Interviewer: The starting design is a 70-residue minibinder against a DUF4157 domain-containing protein from unclassified Chloroflexota.

The target is: MTGNLLQQLVALGLPWLWEQRDLHRADSRELSAEEKLAFRAYYEDATLDNVRLATVEYISNPPFYTDLQSSGYPTLDISGAAGVAYIDCIVVRKSTNQQSAWWNSLLFHELVHIVQFEVLGPRRHLEVYLRGWIENGYRYDSIPIEEQARRLEARFSGQGPPFSVREAVEAGLADLM

The binder starts as: QKRISPNITKDELYNLTMEVLHEFSIENGLGGLHQVIENIYKEVKKEIEGKDLTIEEIKEKIREIIKRRY

The two are predicted to dock like this:
Amino acid sequence: MTGNLLQQLVALGLPWLWEQRDLHRADSRELSAEEKLAFRAYYEDATLDNVRLATVEYISNPPFYTDLQSSGYPTLDISGAAGVAYIDCIVVRKSTNQQSAWWNSLLFHELVHIVQFEVLGPRRHLEVYLRGWIENGYRYDSIPIEEQARRLEARFSGQGPPFSVREAVEAGLADLM
Amino acid sequence: QKRISPNITKDELYNLTMEVLHEFSIENGLGGLHQVIENIYKEVKKEIEGKDLTIEEIKEKIREIIKRRY
């Protein structure tokens, strides 16, 4: 059951994930020097230099959710979020005030996902993400790699000493596996 | 810009909601509350739409809504 559903969702989701990345990366910006400076103690320069940021009016769910809902399956609703990471492209809502006190917390959270994509690759990331969702009662809040991102964001916002996000991600993923 | 009530526009309410949510997350040592911003915003909008509330009163409504969820 879980393996068959998981493989079907990966087969549908992986092309969609690349389509979102390609769409939004084409009309995106680099992180600003100020943004990179805020995160240099947590992320590698290569990660910060490569990531792109785009804005959208609305965060969209995958189009195949309509079929899943019609068949009585739960769906993973991402449209409630202020931002999302597609491989190496962060997309945020247009209404987001990028000069706000909370901007760095949002951006830090999405950068954790960028690092997760770098460590796992897009396919493995999607597999781990969806497996976590399916195995944890189809709850967004219970997806282990979302919990990891929330935990590292809270450390960042808590004004503790800097730490390597990549090392934390790698350690956390090893513990999950 | 579209007004939700006499004292606040759509974009102002969205960002005020995020501001209050951020304050709550810091106070409680939480991360990722921005992941539910749309759900909270929609509920706030329903509660205040058309009402002549001050910014402080709107902030209190937002706090009430967040506390019901957490």

How does it sit?

Designer: On two helices. From the first, D11, Y14 and N15 meet the target's R93-to-N97 stretch, while M18 and H22 lie against target W102. From the second, H34, Q35, I37 and E38 hydrogen-bond backbone to backbone with the target's G80-to-A82 loop. Between the helices, the backbone of G32 bonds to target E153. All these structures and binding changes come from computation, and none is measured.

Interviewer: How does I37L affect the predicted favourability of binding?

Designer: It goes down. In the second helix, isoleucine rests against target A81 and A82. Leucine keeps the backbone bond to G80 but loses A81, so branching close to the backbone seems to suit this spot. The starting design remains our baseline, the one to beat.

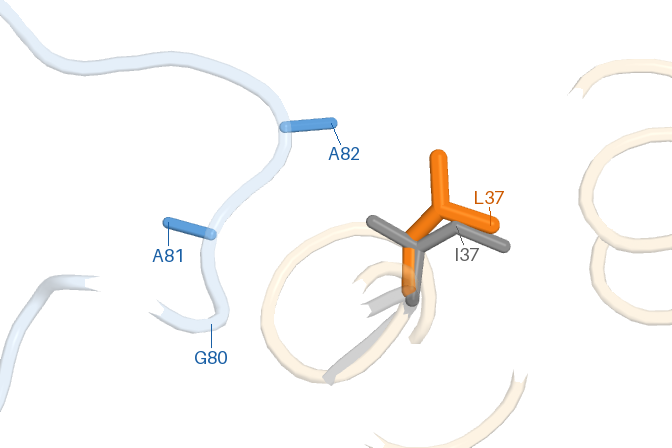
I37L beside target G80, A81 and A82, with the old side chain gray, the new one orange and target residues blue. In every panel, a dashed line is a polar contact in that particular model; the description keeps to bonds found in a majority of the models.

Interviewer: What's the likely effect of N15Y+H22E?

Designer: Likely a large loss in binding. The variant has no reliable placement on the target, so its contacts can't be read. It gives up N15's bonds to the backbone of target S95 and N97, and swaps the ring lying on W102 for an acid. Either could be costly.

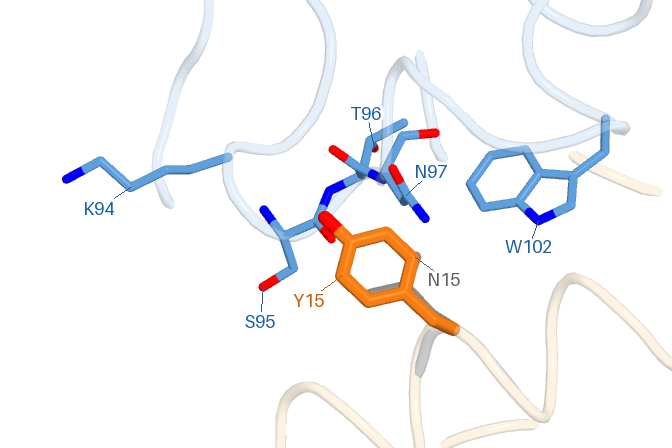
N15Y, with the variant laid onto the earlier design's pose, near target S95, T96, N97 and W102.

Interviewer: Give a verdict on Y14T+Q35E: tighter, looser, or the same?

Designer: Looser, by prediction. Threonine loses the ring's contact with target R93 and only grazes S95, and binder D11's bond to S95 goes too. Glutamate gains a salt bridge to target R150, but loses the bond to E146 and puts negative charge near both E146 and D141. Repulsion may contribute, though the edits can't be separated.

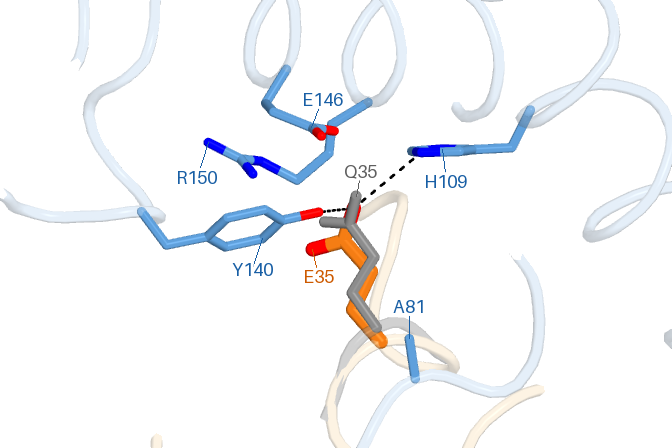
Q35E among target A81, H109, Y140, E146 and R150.

Interviewer: Does Y14I+L30Y weaken or strengthen binding?

Designer: It's predicted to weaken it greatly, with no dependable pose. Isoleucine removes the ring that lies against target R93 and S95, while tyrosine adds bulk in the binder's loop, where L30 only brushes target A154. The blame could lie with either.

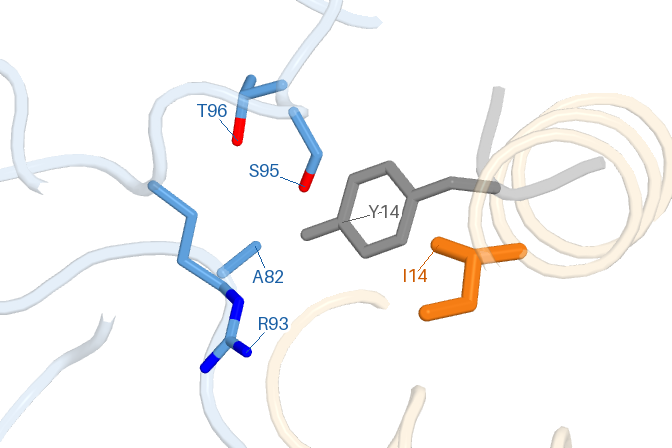
Y14I near target A82, R93, S95 and T96.

Interviewer: Is binding better after Y14F, or not?

Designer: Better, yes, as modelled. Phenylalanine keeps the contacts with target R93 and S95 and adds T96. Tyrosine's hydroxyl has no hydrogen bond to the target, and dropping it perhaps lets the ring settle more closely. This variant becomes the baseline.

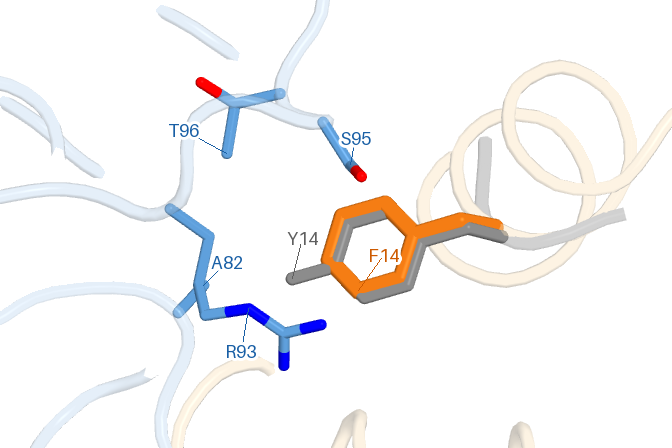
Y14F near target A82, R93, S95 and T96.

Interviewer: Would N15S+V36A hurt how the binder sticks?

Designer: Yes, it's predicted to hurt badly, and the pose becomes uncertain. Serine may be too short to replace asparagine's bonds to the target backbone. V36 only skims target G80, which makes position 15 the likelier cause, but this pair doesn't isolate it.

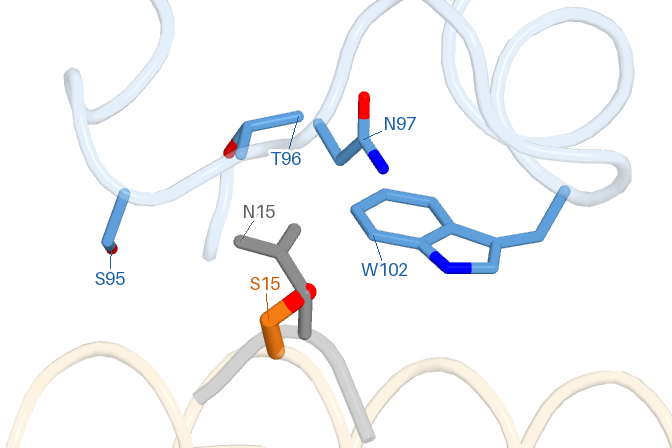
N15S near target S95, T96, N97 and W102.

Interviewer: How is the favourability of binding affected by Y70F?

Designer: In the prediction, it goes up. This is the binder's terminal residue, and neither ring makes lasting contact with the target, so the contacts don't explain the gain. The baseline now carries Y14F+Y70F.

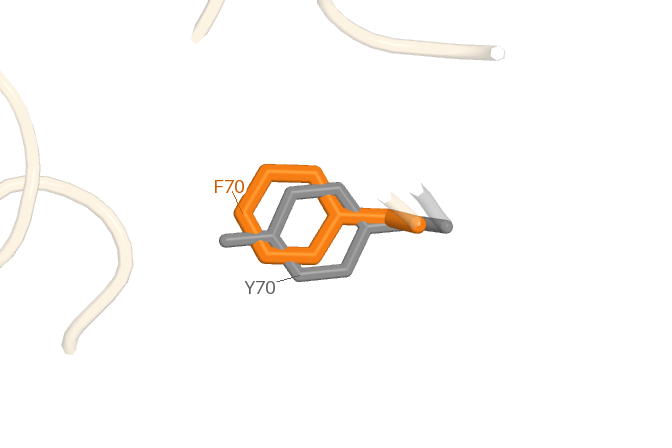
Y70F, with no target residue close enough to be drawn.

Interviewer: What's the likely effect of H22Y?

Designer: Likely a loss in binding. Tyrosine keeps histidine's contact with target W102 and adds A101. Elsewhere, though, binder K10 loses a bond to target Y58, H34 loses its bond to E153, and Q35 no longer rests on R150. Those losses may outweigh the local gain.

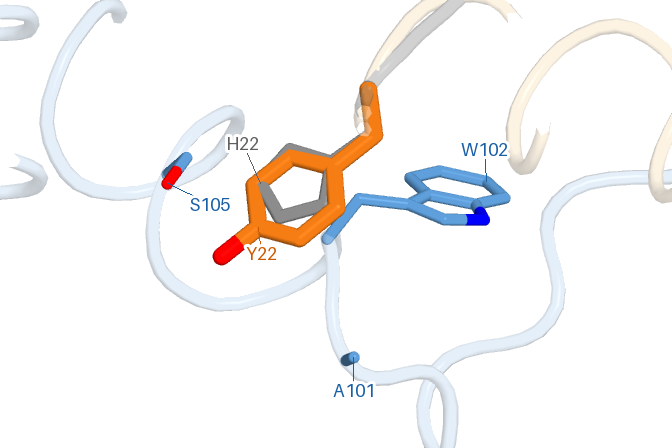
H22Y beside target A101, W102 and S105.

Interviewer: And E19Y: tighter, looser, or the same?

Designer: Predicted looser. This first-helix position hardly reaches target W102 as either glutamate or tyrosine, so the ring adds no real packing. The distant contacts lost with H22Y disappear here too, for no obvious local reason.

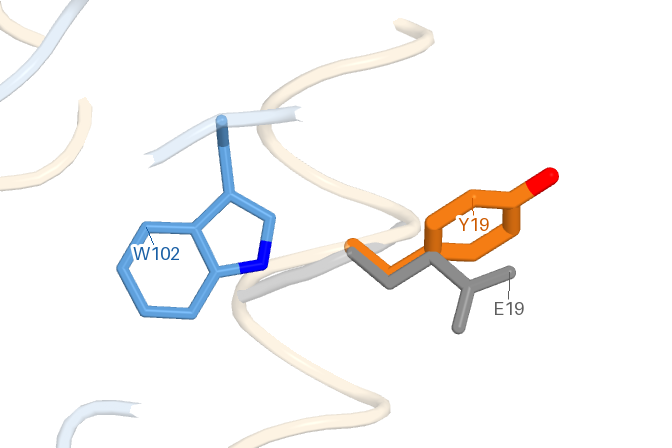
E19Y beside target W102.

Interviewer: Does H22W+V36N weaken or strengthen binding?

Designer: It strengthens predicted binding. Tryptophan covers target A101 as well as W102, and hydrogen-bonds to S105, which neither histidine nor tyrosine does. Its broad ring with an NH donor plausibly suits that mixed surface. Binder N15 also gains contact with W102, and Q35 with H109. N36, like valine, only grazes target G80. Neither edit is tested alone, so they share the credit, and both join the baseline.

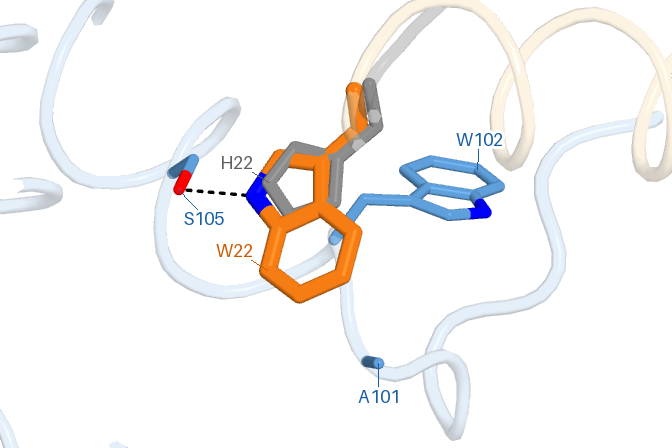
H22W beside target A101, W102 and S105.

Interviewer: Is binding better after E38L?

Designer: Not better; it's predicted to be about unchanged. Leucine keeps the backbone bond to target G80 and trades the salt bridge with R93 for packing against it. That may compensate, even though binder F14 loses T96 and Q35 loses its backbone bond to A81. The baseline keeps E38.

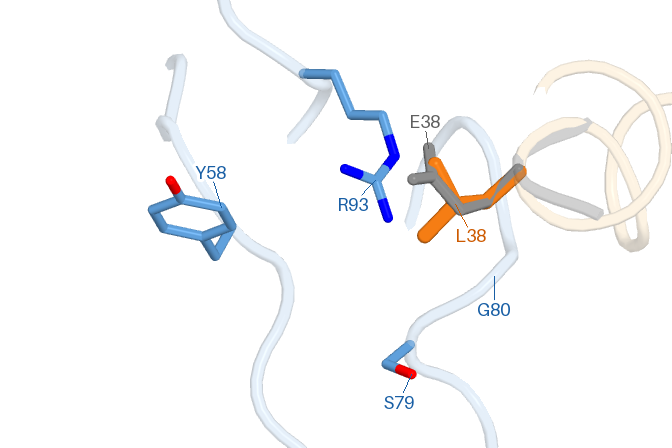
E38L near target Y58, S79, G80 and R93.

Interviewer: Would N36Q+E38D hurt how it sticks?

Designer: Yes, it's expected to hurt. Aspartate retains the salt bridge to target R93, and glutamine merely brushes G80 and D141. But binder F14 comes off R93, and Q35 loses its backbone bond to A81. The shorter acid might shift R93, though glutamine could also be responsible.

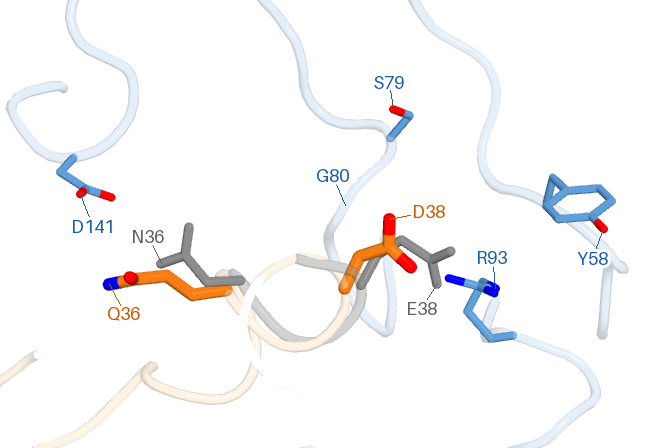
N36Q+E38D near target Y58, S79, G80, R93 and D141.

Interviewer: How does N15I affect the favourability of binding?

Designer: The computed favourability drops sharply. Asparagine bonds to the backbone of target S95 and N97 and rests against N97 and W102. Isoleucine's side chain can't hydrogen-bond and holds no stable contact. Its neighbours suffer too: D11 loses its bond to target S95, and F14 loses R93 and T96. This single edit suggests that N15 anchors the whole patch.

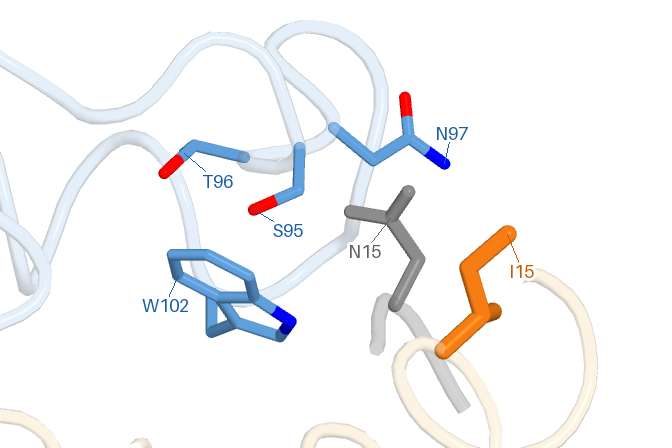
N15I near target S95, T96, N97 and W102.

Interviewer: What's the likely effect of F14V+G32E?

Designer: Likely a large loss. Valine keeps none of the ring's contacts with target R93, S95 and T96. Glutamate loses glycine's backbone bond to E153 and scarcely reaches R150. Binder L33 gains contact with target S105 and E153, but N15 comes off N97, H34 loses its hold on A82 and L106, and K10 nears the similarly charged R93. The binder appears to shift, and either edit could drive that.

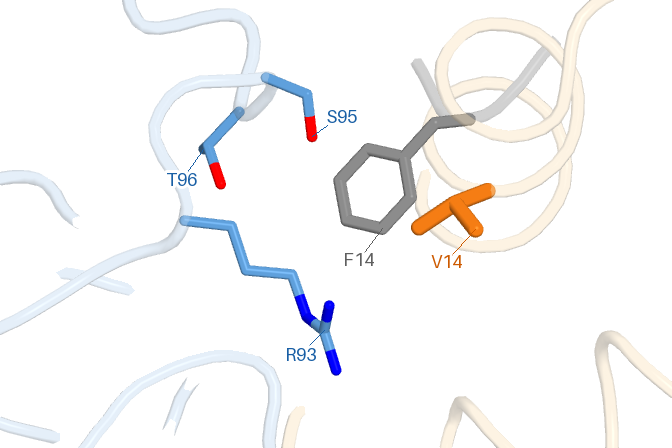
F14V near target R93, S95 and T96.

Interviewer: Your verdict on D11Q+N36Q: tighter, looser, or the same?

Designer: Looser, in the model. Aspartate bonds to target S95 and rests against it, whereas Q11 only grazes it. Q36 again just brushes target G80 and D141, while neighbouring Q35 loses its contacts with R150 and its packing on H109. Both variants containing N36Q disturb Q35, which casts suspicion on that edit without isolating it.

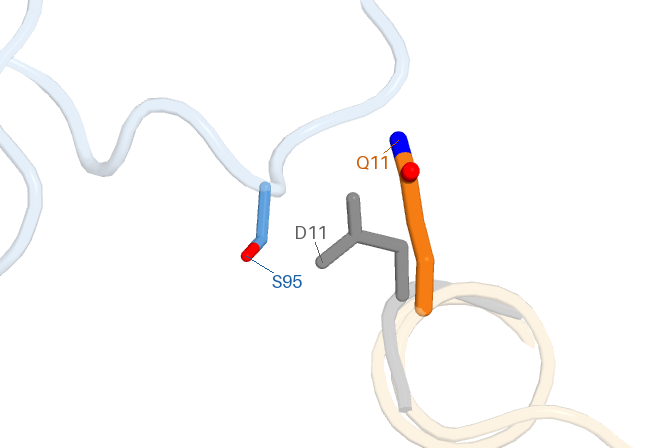
D11Q beside target S95.

Interviewer: Does G32N weaken or strengthen binding?

Designer: It's predicted to weaken it greatly. Asparagine keeps the backbone bond to target E153 and adds packing there, and binder H34 gains packing on A82. However, H34 loses its own bond to E153, and Q35 no longer lies against H109 and R150. I infer that this loop needs glycine's small size or backbone freedom to seat the second helix.

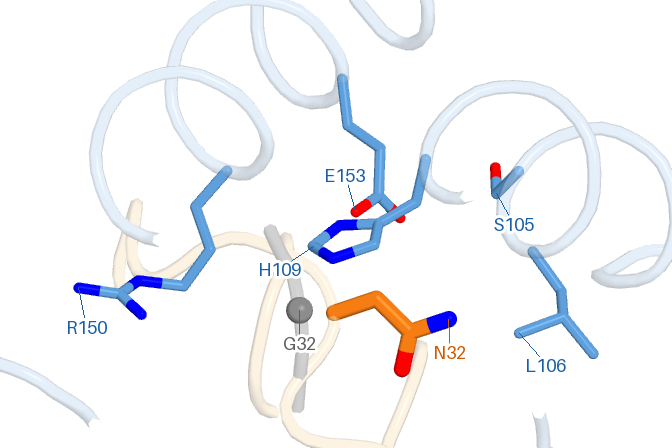
G32N near target S105, L106, H109, R150 and E153.

Interviewer: Which design comes out best overall?

Designer: The one carrying Y14F+H22W+V36N+Y70F. It has a confidently modelled interface and is predicted to bind far better than the start.

Its sequence is: QKRISPNITKDELFNLTMEVLWEFSIENGLGGLHQNIENIYKEVKKEIEGKDLTIEEIKEKIREIIKRRF

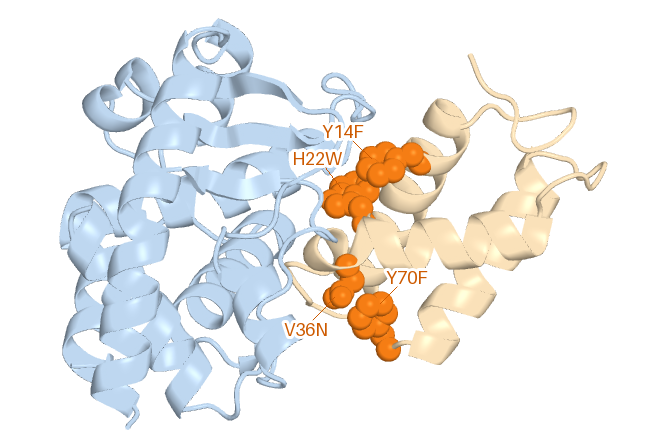
The whole final complex, with the target pale blue, the binder pale orange and side chains that differ from the start as orange spheres.

Interviewer: So what does this target want from a binder?

Designer: Along the first helix, the predictions favour asparagine at 15, bonding to the backbone of target S95 and N97, and phenylalanine at 14, lying across R93, S95 and T96. Aspartate at 11 supplies another bond to S95. Around target W102 they favour M18 and tryptophan at 22, though W22's support comes paired with N36.

In the loop and second helix, they favour glycine at 32 and an intact run of backbone bonds to target G80, A81 and A82. Isoleucine suits 37, H34 bonds to target E153, and the neutral amide of Q35 bonds to H109, Y140, E146 and R150. Position 38 accepts either glutamate or leucine against R93. F70 is favoured without an interface explanation.

They argue against replacing N15 or G32 and against tyrosine at 19 or 22. Less firmly, since these edits come in pairs, they discourage losing the ring at 14, an acid at 35 and glutamine at 36. A new local contact counts for little in these predictions when the bonds around H34 and Q35 are lost with it.